This site asks a binder to do two things at once. Much of it is a greasy helical surface lined with leucines, which rewards well-fitted nonpolar side chains. Beside that surface runs a loop with exposed backbone and an acidic residue, which rewards polar or positively charged groups. A side chain suited to one half can be a poor guest in the other, so the question at each position is which half it faces.

The target is a bacterial protein, Colicin, and the binder is an 80-residue minibinder. Everything below, structures and outcomes alike, is computed; nobody has measured any of it.

Target sequence: MIENKKKLPDWLRLCASLALLGEIYPNIRMVALKLVNKTLILRYYLDREPTEYDFDSIEVVEMEISSLTTRDEILHSNVECLYSNLPIGKLDYLDGAIYARREYNN

Starting binder, the first incumbent: MARLILEEPLPISPERMFELRGYKDEDGTFILIIKERRRGNYLVRELIFESITEELFELIVSLVRKVAARKKARAERRAQ

Computed backbone of the complex, before any changes:
Amino acid sequence: MIENKKKLPDWLRLCASLALLGEIYPNIRMVALKLVNKTLILRYYLDREPTEYDFDSIEVVEMEISSLTTRDEILHSNVECLYSNLPIGKLDYLDGAIYARREYNN
Amino acid sequence: MARLILEEPLPISPERMFELRGYKDEDGTFILIIKERRRGNYLVRELIFESITEELFELIVSLVRKVAARKKARAERRAQ
Repeated sequence: MIENKKKLPDWLRLCASLALLGEIYPNIRMVALKLVNKTLILRYYLDREPTEYDFDSIEVVEMEISSLTTRDEILHSNVECLYSNLPIGKLDYLDGAIYARREYNN
Repeated sequence: MARLILEEPLPISPERMFELRGYKDEDGTFILIIKERRRGNYLVRELIFESITEELFELIVSLVRKVAARKKARAERRAQ
């Protein structure tokens, strides 16, 4: 019943944090990661329907993570851009969020 | 009292740069602060590493230099 892989490895938190340098903009609500069997899922939660700009941005971050890691660490990656208007505390942060926008209820 | 040992601007585009500031603390550990500036005046994001070893400090500095270099190269290609 218990998942052994609910926590991001320290090396991934570091690499992803560095990969986000220069890539955060106001529309990003949360950046979340999941790593299963060397397959990375990189997810943006946005405050708008995804545009080409958002896909271009997440692809840059994906490339930076790949440049900072090895094939023994990450073999495949997938990117996801999702619009959501849910309260930020209800968003699925996967194995962990490496960025969360400060938000107010009103 | 921490001593400043690194202060390095890393341009990433005509209008943006990272600023690296590194300090050596009294206990021999290191502090690294990474800031993004737009035209020198705006802070967009800041990462702070405290109480890290010299080895980790040097590693992160080297990685940020590479990230900055790739962003600068990308910005130059998009300008063509």

On the target, L14, S17, L18 and L20 lie on one helical stretch, and V60, E64, S67 and L68 on another. L21, G22, E23 and I24 form the loop, with Y99 on a nearby strand. The binder covers the helices mainly with its own helix (I60, L63, V64, V67, R70, K71, R74) and the loop mainly with its strands and the residues around them (R16, F18, I34, E36, R45, L47), while F49 reaches target L14.

The first candidate carries two mutations, F to I at position 18 and F to L at position 49. Both positions are on binder strands; F18 packs against target L21, and F49 against target L14. Predicted affinity is essentially unchanged, so the incumbent stays. I18 still covers L21, while L49 loses any steady contact with the target. A plausible reading is that another nonpolar side chain can serve at 18, but with two mutations made together, a small gain and a small loss could be cancelling.

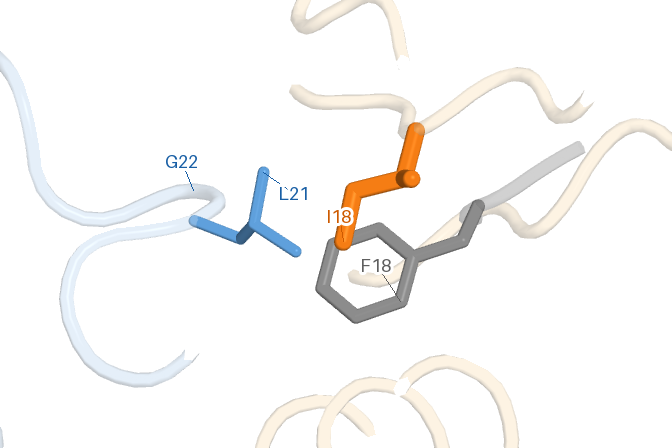
Close-up of F18I, with the old side chain in gray, the new one in orange and target residues L21 and G22 in blue. Here and below, any dashes link polar atoms that lie close in one sampled model; only those that persist from model to model count as bonds in the text.

Next, F to I at position 18 is paired with V to I at position 67. V67 sits on the binder's helix and packs against target L68; F18 again starts on L21. The calculation neither favors nor disfavors this pair, and the incumbent is retained. I18 keeps L21, and I67 touches L18 as well as L68. The extra carbon at 67 probably suits a nonpolar neighborhood without adding much to the predicted binding.

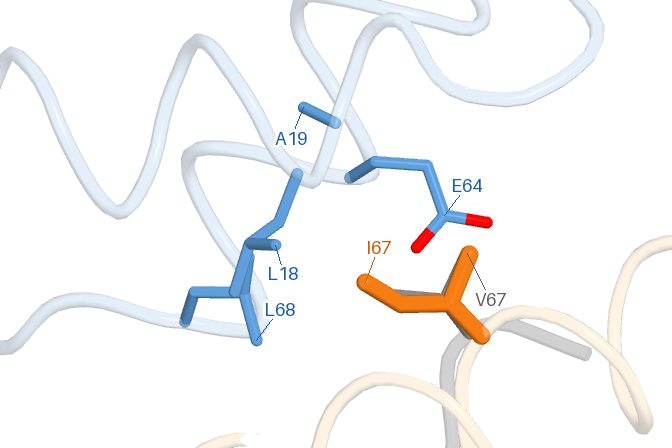
Close-up of V67I, with target residues L18, A19, E64 and L68.

The third candidate changes K to N at position 71, on the binder's helix. K71 is a bridge to the loop: its side chain hydrogen-bonds to the backbone of target L21 and forms a salt bridge with target E23. This mutation is predicted to impair binding, and the incumbent is kept. N71 still hydrogen-bonds to the L21 backbone, but the salt bridge is gone. Since asparagine is uncharged, the lost attraction to acidic E23 is the likely reason.

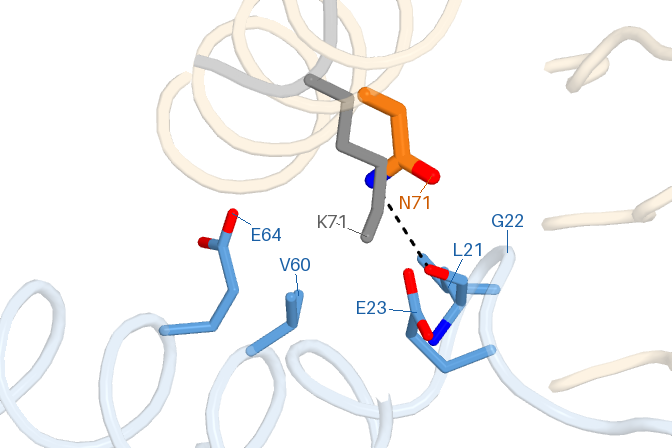
Close-up of K71N, with target residues L21, G22, E23, V60 and E64.

Now R to Q at position 45, in a binder loop. In the incumbent, R45 lies against target I24 and makes no salt bridge. Predicted affinity stays about where it was, and the mutation is not carried forward. Q45 touches L21 and I24, and its side chain hydrogen-bonds to the backbone of G22, while binder E36 loses its own hydrogen bond to that same backbone. One polar contact seems to replace another, which would fit the flat result. It also suggests that the positive charge of R45 matters little here.

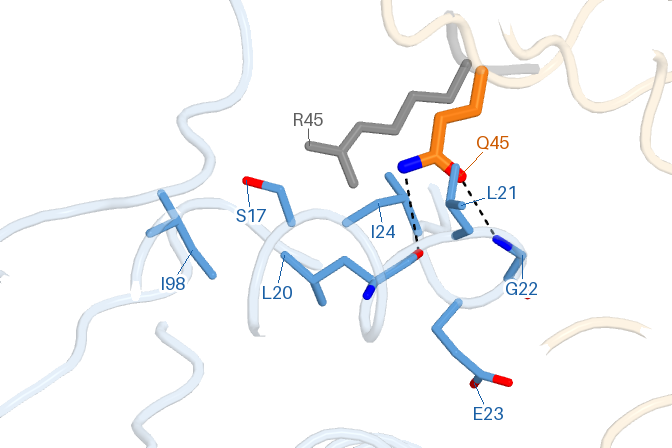
Close-up of R45Q, with target residues S17, L20, L21, G22, E23, I24 and I98.

The following candidate combines R to E at position 16 with I to L at position 60. R16, on a strand, uses its side chain to hydrogen-bond to the backbone of target G22; I60, on the helix, packs against L14 and L18. Predicted affinity falls sharply, and the incumbent stands. E16 makes only marginal contact with G22, and L60 keeps L14 but not L18. Reversing the charge beside a loop that carries E23 may well hurt, but nothing here separates that from the change at 60.

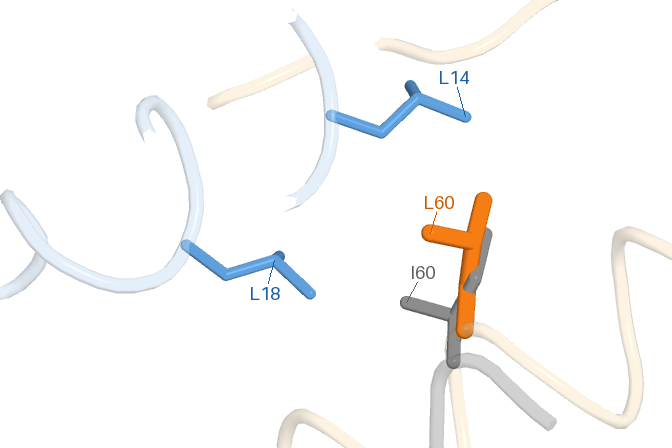
Close-up of I60L, with target residues L14 and L18.

Position 18 comes up again, this time alone, as F to Y. F18 is the strand residue resting on target L21. The mutation is strongly disfavored by the calculation, so F18 remains. The model cannot settle on a reliable placement for Y18, which means there are no new contacts to interpret. Tyrosine is phenylalanine plus a hydroxyl, so a likely cause is that this added polar group is poorly accommodated in a spot where nonpolar F and I both appear usable.

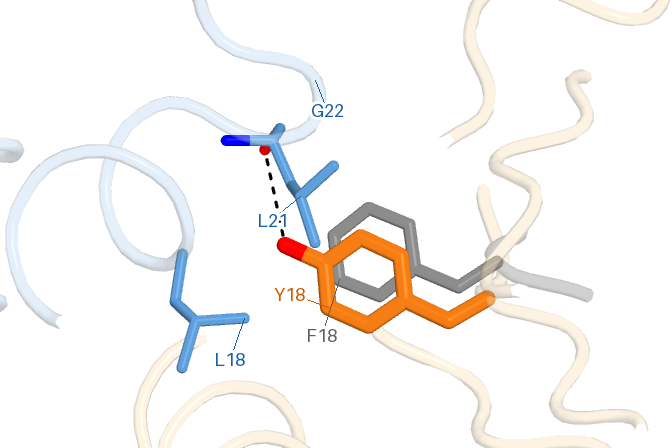
Close-up of F18Y, with target residues L18, L21 and G22.

V to I at position 67 is then tried on its own. V67 packs against target L68 from the binder's helix. Predicted affinity is about the same as the incumbent's, and valine is kept. I67 now lies against L18 and the side of E64. Taken with the earlier pair, this suggests that the position accepts either of these nonpolar side chains, and that slightly more bulk brings no clear predicted benefit.

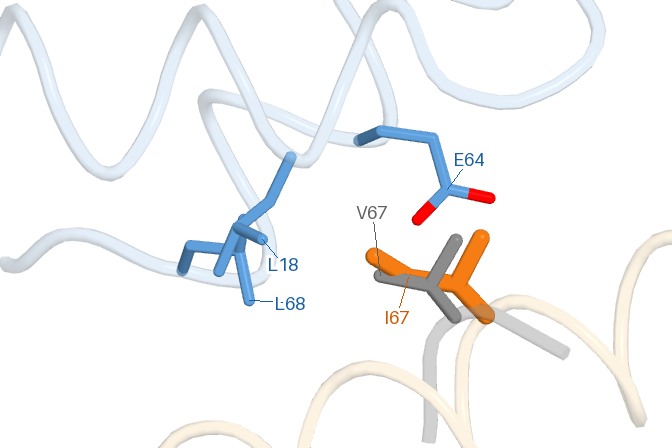
Close-up of V67I, with target residues L18, E64 and L68.

The next mutation is V to I at position 44, in the loop just before R45. V44 is at the edge of the interface, only grazing target I24. Predicted affinity is far lower with this mutation, and the incumbent does not change. I44 has no steady contact with the target. The loss of such a marginal contact hardly accounts for so large a drop, and the contacts offer no better explanation. It is a useful reminder that a conservative swap at the rim is not automatically safe.

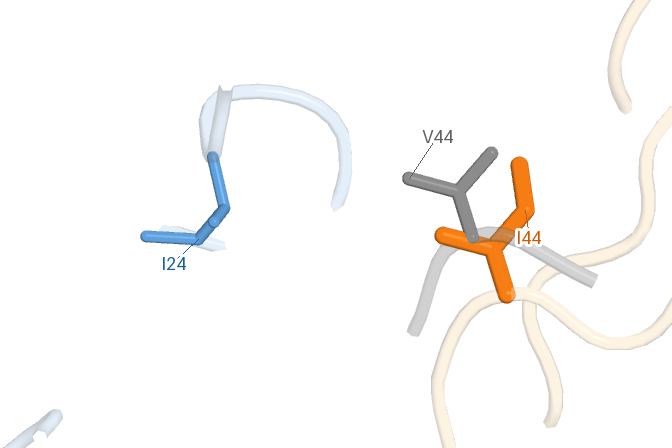
Close-up of V44I, with target residue I24.

Two mutations come together in the candidate after that: L to F at position 47 and L to D at position 63. L47, on a strand, packs against target S17 and L21; L63, on the helix, packs against target L18 and L68. The pair is predicted to impair binding severely, and both leucines stay. F47 keeps L21 but gives up S17, while D63 is still modelled against L18 and L68. Placing a negative charge against two leucines is the more obvious liability, though the pairing leaves the blame unassigned.

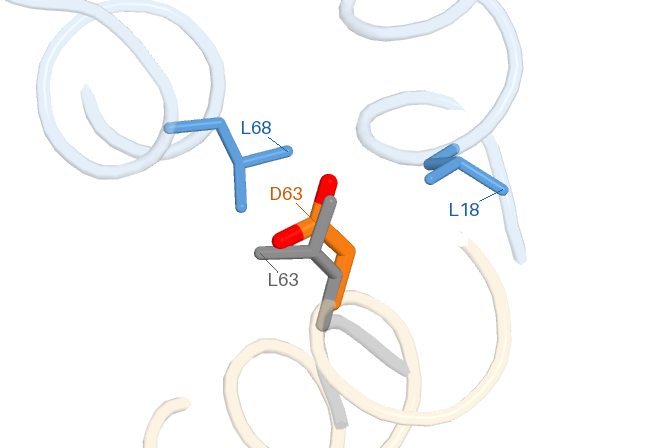
Close-up of L63D, with target residues L18 and L68.

Position 67 returns with a different kind of side chain, V to K. The incumbent's V67 packs against target L68. Predicted affinity drops steeply, and V67 is retained. On paper K67 gains a good deal: salt bridges with E23 and E64, and side-chain hydrogen bonds to the backbone of A19 and L21. Yet it leaves L68, and its helix neighbors lose ground too, with I60 off L14, L63 off L18 and V64 off L21. The likely lesson is that new charge pairs do not repay the nonpolar packing they disturb.

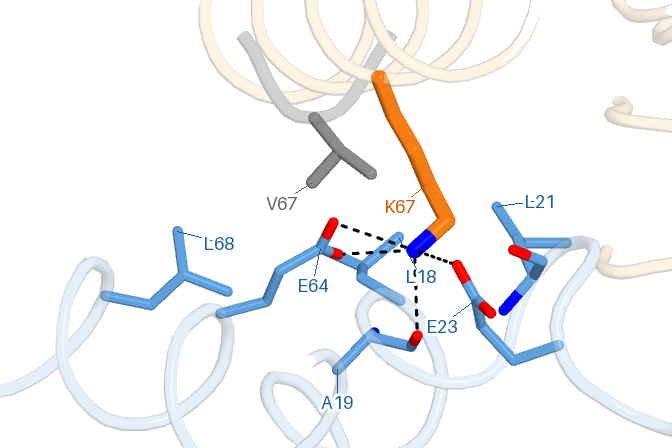
Close-up of V67K, with target residues L18, A19, L21, E23, E64 and L68.

Next is R to Y at position 45. As before, R45 in the incumbent simply lies against target I24. Predicted affinity rises, and this candidate becomes the new incumbent, so Y45 is carried forward. The tyrosine packs against L20, L21, I24 and Y99, and its side chain hydrogen-bonds to the backbone of S17. A broad aromatic ring with one polar group probably suits a place where nonpolar side chains and exposed backbone meet, better than arginine or glutamine does.

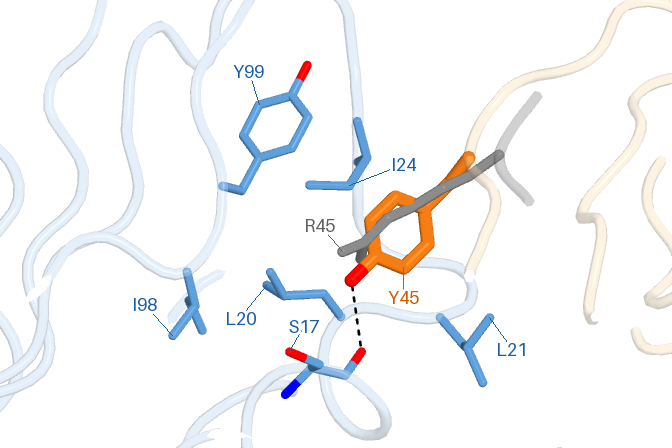
Close-up of R45Y, with target residues S17, L20, L21, I24, I98 and Y99.

On this new background, E to Y at position 36 is combined with K to I at position 71. E36, on a strand, packs against target G22 and hydrogen-bonds to its backbone through its side chain. K71 holds the L21 backbone and the salt bridge with E23, and also touches L21 and G22. The pair is heavily disfavored by the calculation, and the incumbent holds. Neither new side chain has a dependable modelled position. Isoleucine cannot pair with E23, which agrees with the earlier loss at 71, but the share due to Y36 is unknown.

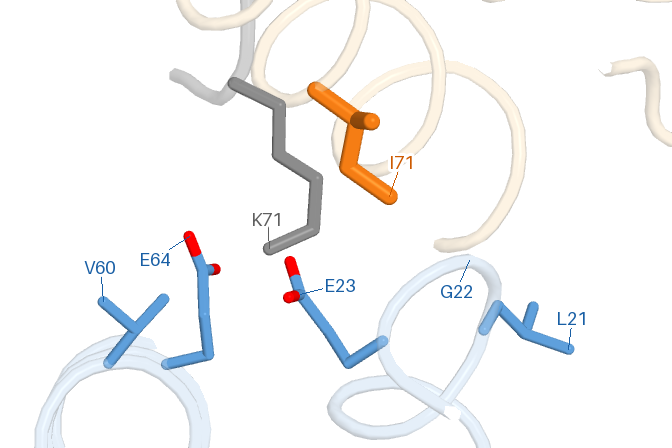
Close-up of K71I, with target residues L21, G22, E23, V60 and E64.

The next candidate joins I to E at position 31 with V to T at position 64. I31, on a strand, has no steady contact with the target, whereas V64, on the helix, packs against L21. Predicted binding improves, and both mutations are carried forward in a new incumbent. E31 still touches nothing on the target, and T64 makes only faint contact with L18 and L21. The contacts do not explain the gain, and it cannot be divided between the two mutations.

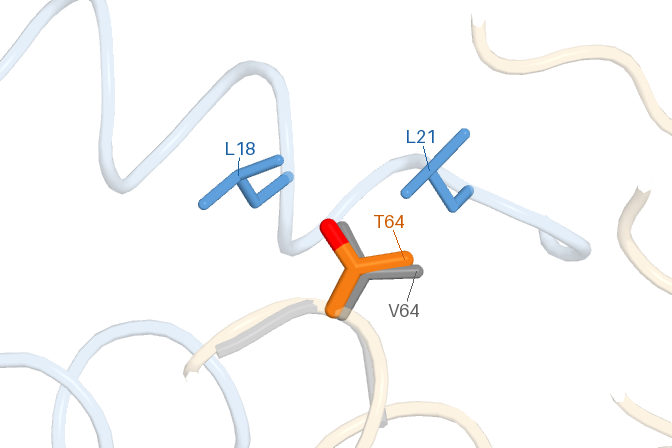
Close-up of V64T, with target residues L18 and L21.

Then comes Y to Q at position 45 together with R to L at position 65. Y45 has the contacts described above, with L20, L21, I24, Y99 and the S17 backbone; R65, on the helix, has no steady target contact. The calculation puts predicted affinity far lower, and the incumbent is kept. Q45 packs only against L21, with side-chain hydrogen bonds to the backbone of L20 and G22, and L65 still touches nothing. Losing the aromatic ring is a likely contributor, but R65L may add to the damage.

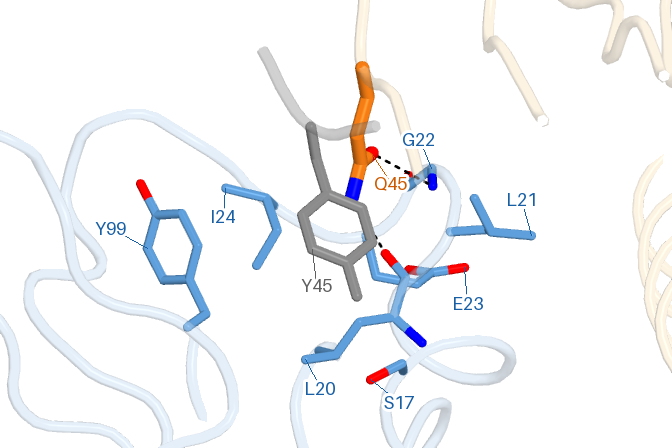
Close-up of Y45Q, with target residues S17, L20, L21, G22, E23, I24 and Y99.

E to D at position 36 follows. In the current incumbent, E36 is only loosely associated with target G22. The calculation sees no real difference, so glutamate stays. D36 does hydrogen-bond to the G22 backbone through its side chain, yet this brings no visible predicted gain. The two residues share a negative charge and differ by one carbon, so similar behavior is reasonable.

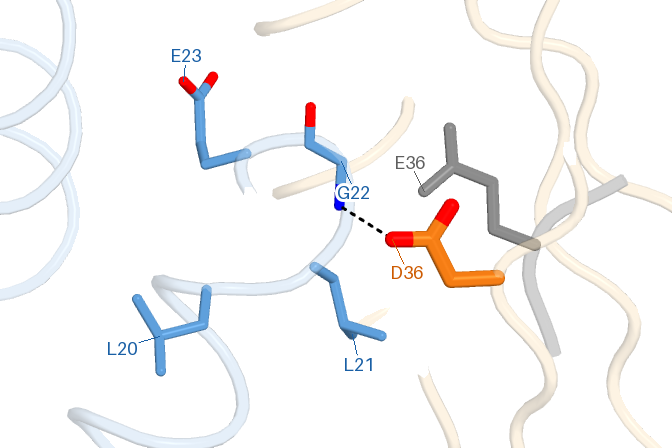
Close-up of E36D, with target residues L20, L21, G22 and E23.

Another candidate pairs E to R at position 36 with F to Y at position 49. E36 is again loosely placed by G22, and F49 packs against target L14. Predicted affinity decreases drastically, and neither mutation is adopted. R36 stays just as loosely placed by G22, and Y49 still packs against L14, so the contact pattern barely registers the damage. Reversed charge at 36 and an added hydroxyl at 49 are both suspects, and the data cannot choose between them.

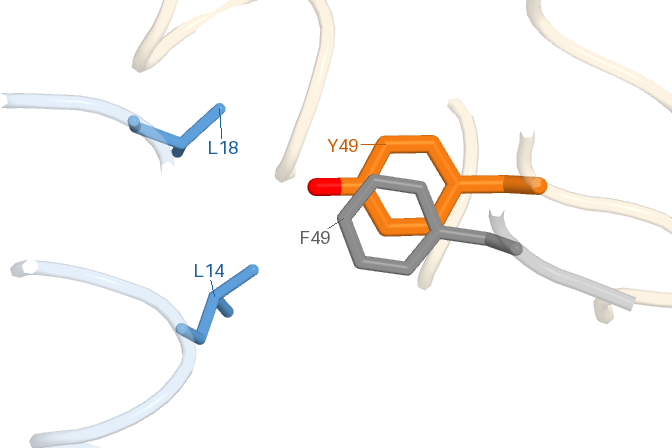
Close-up of F49Y, with target residues L14 and L18.

That leaves the incumbent with R45Y, I31E and V64T as the best design overall, its predicted affinity far higher than that of the start.

Final binder: MARLILEEPLPISPERMFELRGYKDEDGTFELIIKERRRGNYLVYELIFESITEELFELIVSLTRKVAARKKARAERRAQ

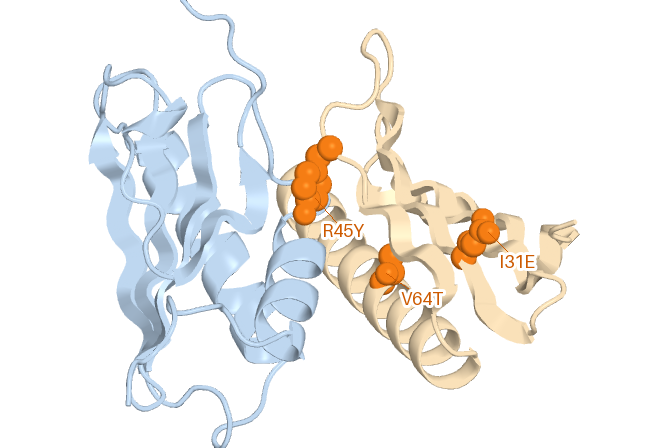
The whole final complex, with the target in pale blue, the binder in pale orange and the side chains that differ from the start as orange spheres.

So what does this target want from a binder? Over the leucine-rich helices, the predictions favor nonpolar side chains: I60 on L14, L63 on L18 and L68, V67 on L68, F49 on L14, and L47 across S17, L18 and L21. Position 67 accepts valine or isoleucine but not lysine. Aspartate at 63 looks risky, though it was tried only alongside a change at 47. At 18, phenylalanine is a sound choice, isoleucine seems tolerated in pairs, and tyrosine is best avoided.

Around the loop, the predictions favor a lysine at 71 that can reach E23, and probably an arginine at 16 for the G22 backbone. They favor tyrosine at 45, where it meets L20, L21, I24 and Y99. At 36 either acid serves, while tyrosine and arginine appear only in pairs that do badly. Valine at 44 is worth leaving alone, even though the reason is unclear. R70, which pairs with E64, along with I34 and R74, was never varied, so their importance is inferred from contacts alone. The benefit of E31 with T64 is best treated as a joint, unexplained result.

The broader habit to take away is to match each side chain to the half of the site it faces, and to be wary of buying a new polar contact at the cost of nonpolar packing.